Designing a nanobody against an HMG box protein

The target is an HMG box domain-containing protein from Tigriopus californicus.

Target sequence: MRDPETLKREILSREPVEPARSPKQLFITDWLLKHKKKKLPDAKLAWKALDRKDKKSWAEKLEPQRQKYIEAYTVFVRALDKEELELYTELKAKRDQEEEAKRANESSDSEDSESSSESDSDSESESD

Starting nanobody, numbered sequentially along the chain: EVQLVESGGGLVQAGGSLRLSCAASGSTLNPFLRRWYRQAPGKQRELVASIFPDGTMKYVDSVKGRFTISRDNAENTLYLQMNSLKPEDTAVYYCWDFFASAGKFIYWGQGTQVTVSS

In silico complex, binder last:
């Protein structure tokens, strides 16, 4: 007999850690580790200052990390038994609903106005 | 990029039937787990039916015996046959795919409205 709360923790402990979702996020994380007295706005300015070649280099650095994550996630999902799969996917569906509600609550439409090509995939997780 | 597009919703009188479809484009041929959810006005989105990788089907009690989930892997399409419809089945119905493609593992459709008049 498996307690649902204990099972949730065990499943989540096996979930692979997702790497940065964008080259900008990867850069910011790395930059802040190297500049411990600096803060997020400073890292964003540093990202803006990069030329296209440098930004492309960060995208290339991210690609193998994303591929490795996809492979690890596939192994993780296929190892879940039916009870675990049911519980895990309920957690993911709930989180998706919460993220959807949070975006509707926060945004007037500032995200829509400028990130149309940059908020990439046109917010497949947002409302499209 | 996976896109899920629901169709088949509409207005129907109580006792009637509707068949919802969810066509997936840009995905692998074998999503791992597929579901239908619904959301009535002012309520939380709720699970209606699931079809597991081994073909096992599960339903919420309120629709058992009336609704049937099915899939056509060759057409990459998920179905929900809804019979003996009741006013309380009125909701926006969403299809949901888990592990449909690399890079993003959960996809939602935009929803299709089902309205059951008494």
């Amino acid at each position: 007999m498996r307690d649902p709360e204990t099972l949730k923790r065990e499943i989540l402990s096996r979930e692979p850690v997702e790497p940065a979702r964008s080259p900008k996020q990867l850069f910011i994380t790395d930059w802040l580790l190297k500049h411990k007295k600096k803060k997020l706005p400073d890292a964003k300015l540093a990202w803006k200052a990069l030329d296209r070649k440098d930004k492309k280099s960060w995208a290339e650095k991210l690609e193998p990390q994303r591929q490795k994550y996809i492979e690890a996630y596939t192994v993780f999902v296929r190892a879940l038994d039916k009870e675990e799969l049911e519980l895990y996917t309920e957690l993911k569906a709930k989180r998706d609903q919460e993220e959807e509600a949070k975006r509707a609550n926060e945004s007037s439409d500032s995200e829509d106005s400028e990130s149309s090509s940059e908020s990439d995939s046109d917010s497949e997780s947002e409302s499209d | 990029e996976v896109q899920l597009v629901e169709s088949g919703g509409g207005l129907v009188q109580a006792g009637g039937s509707l068949r919802l479809s969810c066509a997936a484009s840009g995905s692998t041929l074998n999503p791992f787990l597929r579901r239908w959810y619904r959301q009535a006005p002012g309520k939380q989105r709720e699970l209606v039916a699931s079809i597991f990788p081994d073909g096992t089907m599960k339903y919420v009690d309120s629709v058992k015996g009336r609704f049937t989930i099915s899939r056509d892997n060759a057409e990459n399409t998920l179905y929900l046959q809804m019979n003996s419809l009741k006013p309380e089945d009125t909701a926006v119905y969403y299809c949901w795919d888990f592990f449909a493609s690399a890079g993003k593992f959960i996809y939602w459709g935009q929803g299709t409205q089902v309205t059951v008049s008494s």

All structures here are computed, and every effect comes from comparing predicted interfaces rather than from measurement.

The first mutant changes phenylalanine 98 to asparagine in the nanobody's CDR3 and is predicted to bind worse. Phe98 lies against the target's helical residues Tyr73, Val77, Leu85, Tyr88 and Thr89, whereas the mutant has no reliable placement. A small polar amide is probably a poor substitute on this largely nonpolar surface. The starting design is kept.

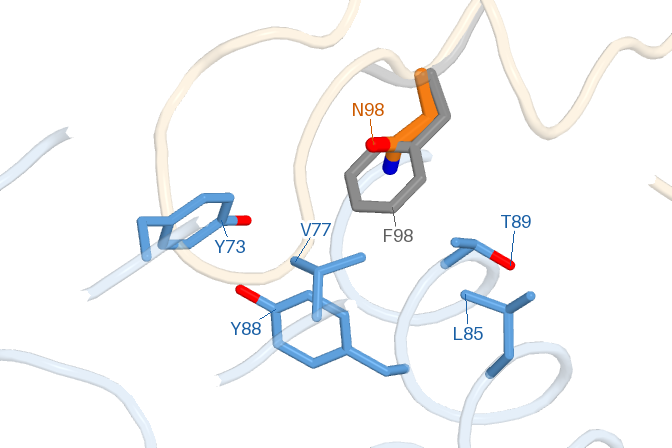
Phenylalanine 98 to asparagine, overlaid on the earlier pose, with the old side chain gray, the new one orange and target Tyr73, Val77, Leu85, Tyr88 and Thr89 blue. Dashes in these pictures mark polar contacts in a single prediction; the discussion ignores those that don't recur across predictions.

Changing phenylalanine 105 to tyrosine, also in CDR3, is predicted to be highly advantageous. Phe105 rests on the target's Tyr69, Ile70 and Tyr73. Tyr105 hydrogen bonds to target Glu18 and Tyr69 and packs against Tyr69, Tyr73 and Lys92, so the added hydroxyl seems to supply polar anchoring while the ring preserves packing. The nanobody also shifts: its Phe32 leaves target Leu85 and gains Tyr73 and Thr74, while its Arg35 and Thr56 lose their hydrogen bonds. This mutant becomes the best design so far.

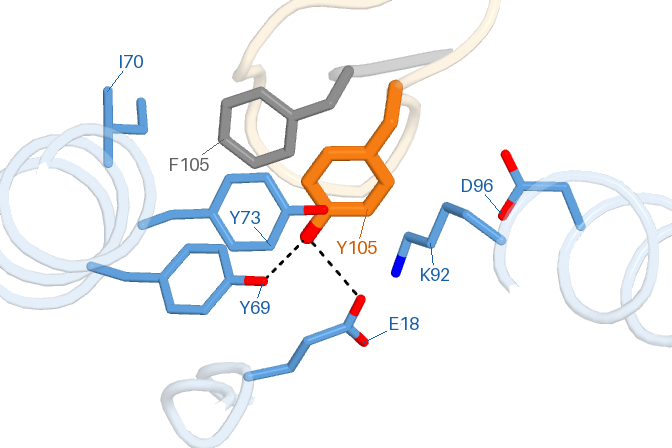
Phenylalanine 105 to tyrosine, with target Glu18, Tyr69, Ile70, Tyr73 and Lys92.

On this new background, mutating phenylalanine 98 to tyrosine is predicted to be severely damaging. The binding position becomes uncertain. Phe98 is surrounded by the target's Tyr73, Val77, Leu85 and Tyr88, where a hydroxyl may find neither room nor a partner to compensate for lost water.

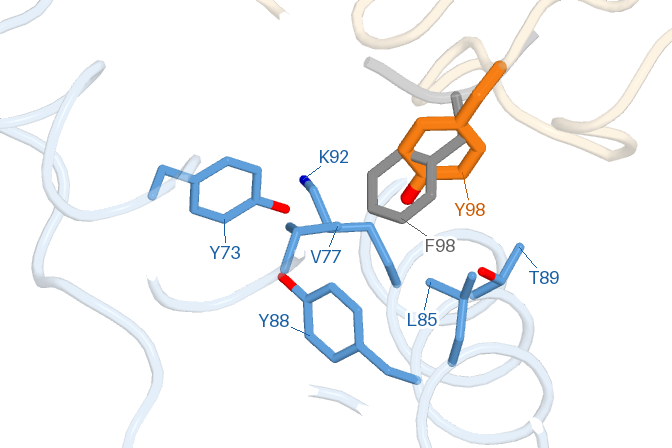
Phenylalanine 98 to tyrosine, with target Tyr73, Val77, Leu85 and Tyr88.

With tyrosine 105 changed to isoleucine, the nanobody is predicted to bind far worse, and no dependable complex emerges. Isoleucine cannot make the hydrogen bonds to target Glu18 and Tyr69, and its branched shape probably fits against Tyr73 less well than a flat ring.

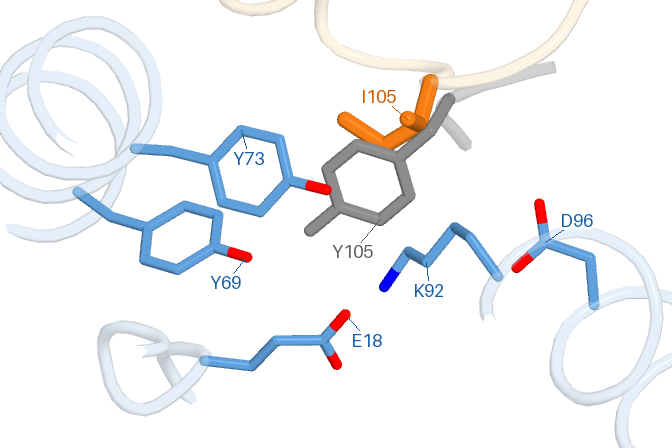
Tyrosine 105 to isoleucine, overlaid on the earlier pose, with target Glu18, Tyr69, Tyr73 and Lys92.

Pairing leucine 33 to tyrosine in CDR1 with phenylalanine 52 to aspartate in CDR2 is predicted to be very harmful. Leu33 touches the target's Thr89, and Phe52 covers its Lys82, Leu85 and Glu86. The mutant cannot be placed with confidence. Tyrosine may be too bulky, and aspartate trades a ring for a negative charge near target Glu86, but the two effects cannot be separated.

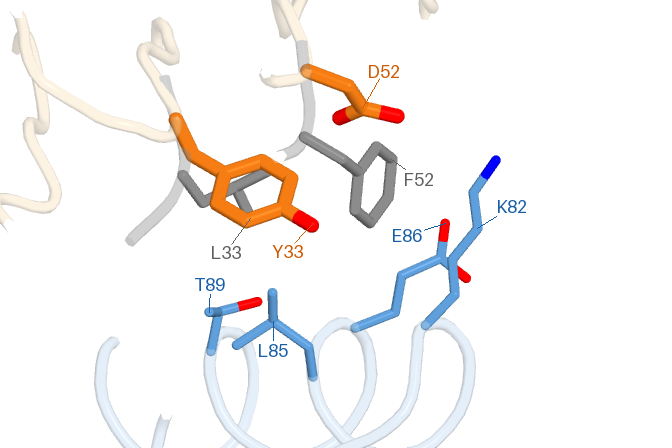
Leucine 33 to tyrosine and phenylalanine 52 to aspartate, with target Lys82, Leu85, Glu86 and Thr89.

The mutation of alanine 102 to leucine in CDR3 is predicted to be strongly damaging. Ala102 sits against the target's Arg66, but Leu102 finds no lasting contact. The nanobody moves, and although its Arg35 and Thr56 regain hydrogen bonds, Phe32 loses target Tyr73 and Phe98 loses target Leu85 and Tyr88. In this setting the larger side chain appears to cost aromatic packing elsewhere.

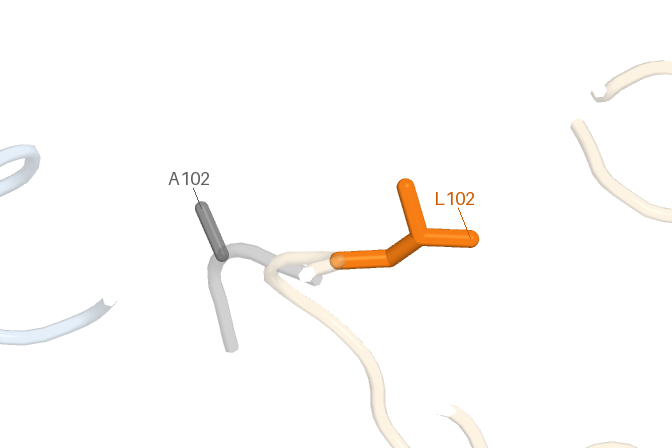
Alanine 102 to leucine, with the earlier nanobody overlaid on the new pose and no target residue near enough to draw.

A mutant combining leucine 33 to valine with aspartate 54 to glutamate in CDR2 is predicted to bind much worse, and its pose is unresolved. Valine may be too short to reach target Thr89, while glutamate could misplace the charge that Asp54 pairs with target Lys82. Both mutations are conservative, and either could be responsible.

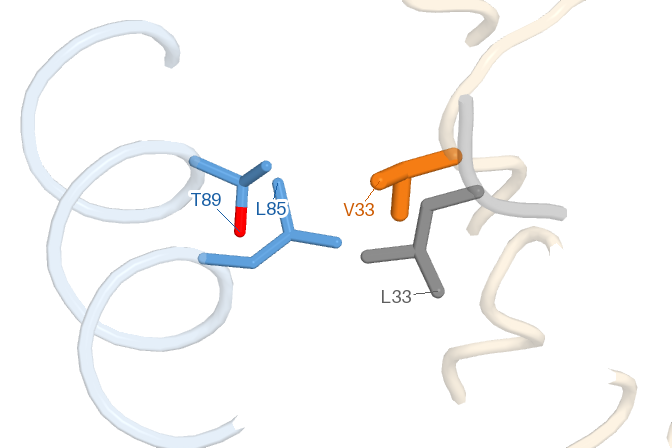
Leucine 33 to valine, with target Leu85 and Thr89.

Changing aspartate 54 to tyrosine alone is predicted to be highly harmful. A neutral ring cannot maintain the salt bridge with target Lys82, and no convincing pose remains. A short, negatively charged side chain appears to suit this spot.

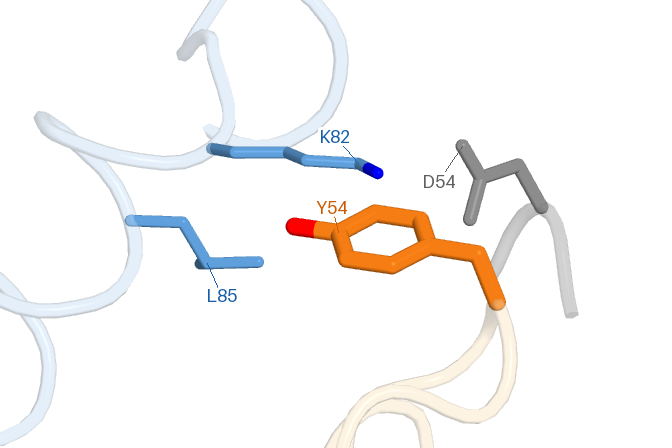
Aspartate 54 to tyrosine, with target Lys82 and Leu85.

The mutant carrying isoleucine 106 to glutamate in CDR3 is predicted to bind far worse, with no settled position on the target. Ile106 packs against target Lys92 and Ala93. Although a lysine might seem to invite an acidic partner, its long hydrocarbon stem also offers a nonpolar surface. Glutamate probably sacrifices that packing and may be repelled by the target's nearby Asp96.

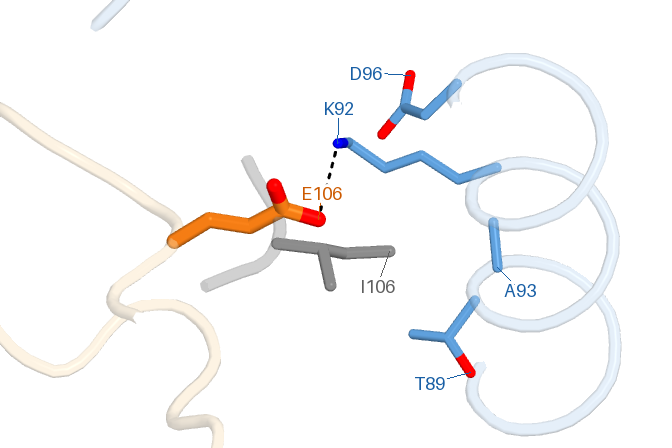
Isoleucine 106 to glutamate, with target Lys92, Ala93 and Asp96.

Together, phenylalanine 32 to glutamate in CDR1 and phenylalanine 52 to leucine are predicted to be severely damaging. Phe32 spans the target's Tyr73, Thr74, Val77 and Arg78, and Phe52 covers its Lys82, Leu85 and Glu86. Losing both rings plausibly removes too much packing to define a pose, though the share of each is unknown.

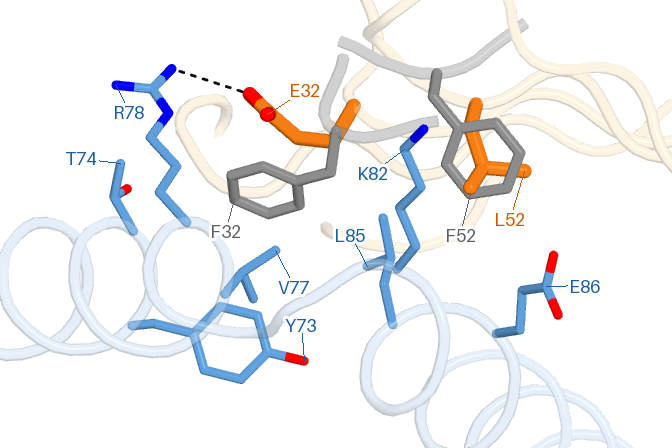
Phenylalanine 32 to glutamate and phenylalanine 52 to leucine, with target Tyr73, Val77, Arg78, Lys82, Leu85 and Glu86.

Mutating arginine 35 to isoleucine in CDR1 is predicted to be very harmful and leaves the complex poorly defined. Arg35 only grazes target Glu86 and Thr89, so direct contacts do not explain so large an effect. Its positive charge near Glu86 may matter.

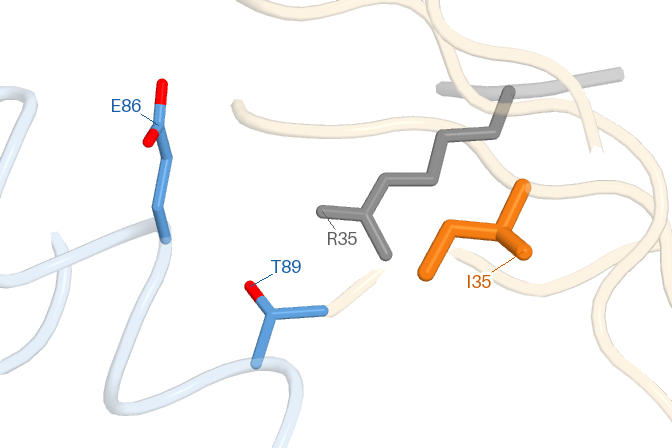
Arginine 35 to isoleucine, with target Glu86 and Thr89.

Two CDR3 mutations, tryptophan 96 to arginine and isoleucine 106 to valine, give a mutant predicted to bind much worse. Trp96 rests on target Thr89 and Ile106 on target Lys92 and Ala93, but the mutant has no trustworthy pose. Exchanging a broad ring for a flexible charge, shortening the isoleucine, or both could loosen the fit along this helix.

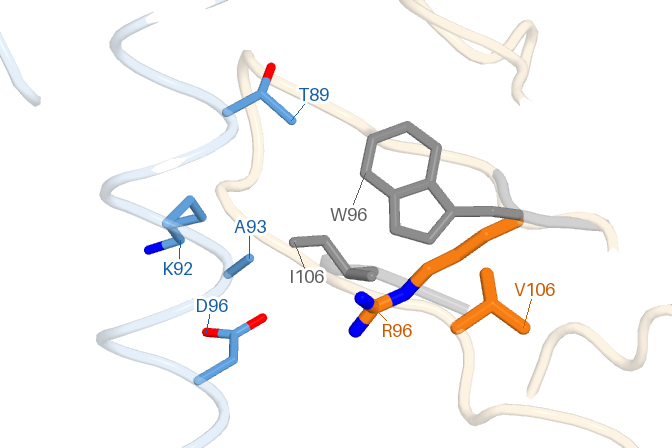
Tryptophan 96 to arginine and isoleucine 106 to valine, overlaid on the earlier pose, with target Thr89, Lys92, Ala93 and Asp96.

Combining arginine 35 to lysine with alanine 100 to isoleucine in CDR3 is predicted to be advantageous. Lys35 retains the positive charge and just brushes target Thr89. Ala100 touches only the target's Tyr73, whereas Ile100 extends over Tyr69, Ile70 and Tyr73. Elsewhere the nanobody's Pro53 gains target Leu85, while Phe32 loses target Arg78 and Leu33 loses target Thr89. Fuller coverage of a hydrophobic patch is a plausible explanation, but neither mutation is tested alone. Both join Tyr105 in the best design so far.

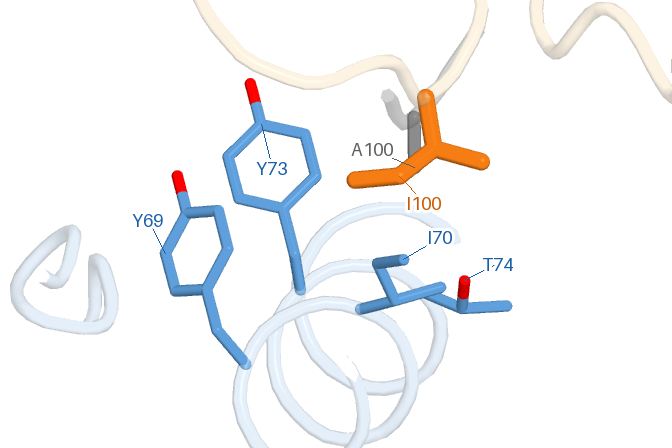
Alanine 100 to isoleucine, with target Tyr69, Ile70, Tyr73 and Thr74.

From this design, phenylalanine 98 to methionine is predicted to be harmful. Phe98 contacts the target's Tyr73, Val77, Leu85, Tyr88 and Thr89, and Met98 keeps only Val77. The pose shifts, drawing the nanobody's Phe32 from target Tyr73 and Thr74 toward Leu85 and giving Lys35 a hydrogen bond to target Thr89. Hydrophobicity alone seems insufficient without the ring's breadth and rigidity.

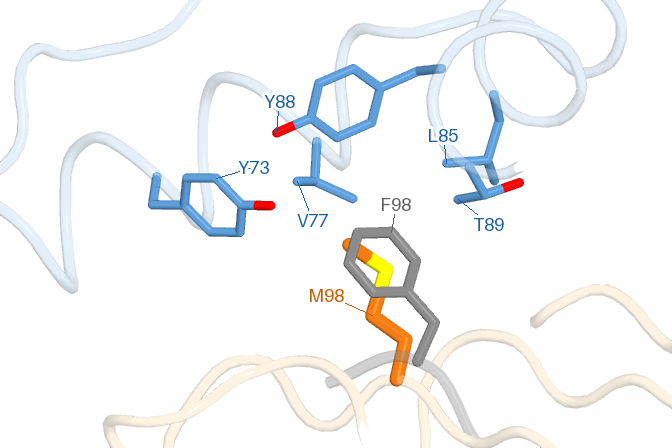
Phenylalanine 98 to methionine, with target Tyr73, Val77, Leu85, Tyr88 and Thr89.

When alanine 102 to leucine is made again, now alongside Lys35 and Ile100, the mutant is predicted to bind better. Ala102 scarcely reaches target Arg66, but Leu102 packs against Glu18, Pro19 and Arg21 in a target loop, as well as the helical Tyr69. The same mutation was predicted to be strongly damaging before, so the intervening mutations may position CDR3 to use the extra bulk. Leu102 is carried into the best design so far.

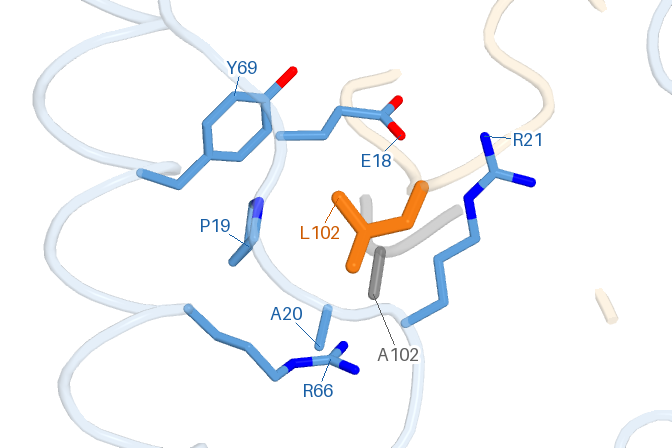
Alanine 102 to leucine, with target Glu18, Pro19, Arg21, Arg66 and Tyr69.

Changing phenylalanine 98 to proline is predicted to be highly damaging, with no credible pose. Proline is probably too compact to span the target surface from Tyr73 to Tyr88, and its constrained backbone may distort CDR3.

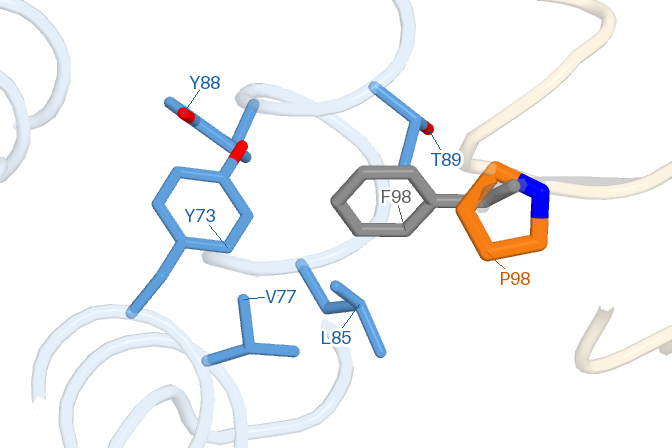
Phenylalanine 98 to proline, overlaid on the earlier pose, with target Tyr73, Val77, Leu85, Tyr88 and Thr89.

The best design overall carries Lys35, Ile100, Leu102 and Tyr105. It has a confidently modelled interface and is predicted to bind far better than the starting nanobody.

Final sequence: EVQLVESGGGLVQAGGSLRLSCAASGSTLNPFLRKWYRQAPGKQRELVASIFPDGTMKYVDSVKGRFTISRDNAENTLYLQMNSLKPEDTAVYYCWDFFISLGKYIYWGQGTQVTVSS

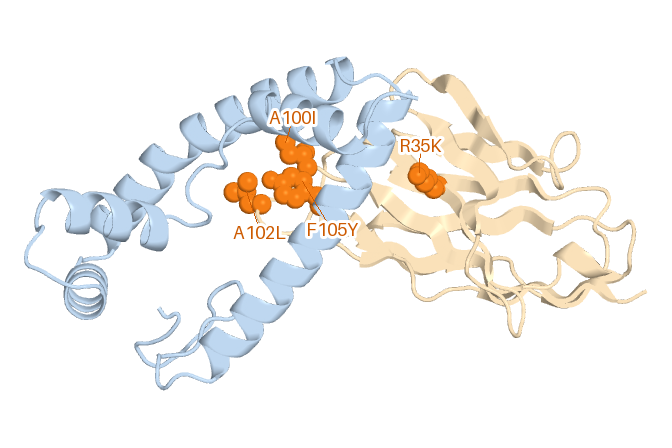
The final complex, with the target pale blue, the nanobody pale orange and the mutated side chains as orange spheres.

Against this target, the predictions favor broad nonpolar packing supported by well-placed polar groups. The target surface formed by Tyr73, Val77, Leu85, Tyr88 and Thr89 prefers phenylalanine at nanobody position 98 to every alternative tried. Tyrosine is favored at 105, where it both packs and hydrogen bonds to target Glu18 and Tyr69. Isoleucine at 100 covers target Tyr69, Ile70 and Tyr73, and leucine at 102 reaches the target loop, though it helps only in the design with Lys35 and Ile100.

The predictions also favor keeping Asp54 opposite target Lys82, Ile106 against target Lys92 and Ala93, and a positive charge at 35, where lysine forms a salt bridge with target Glu86 in the final model. The nanobody's Phe32, Leu33, Phe52 and Trp96 appear worth retaining, although each is changed only in double mutants. The changes to avoid are those that remove aromatic rings, put charges in place of nonpolar contacts or break the pairing with target Lys82.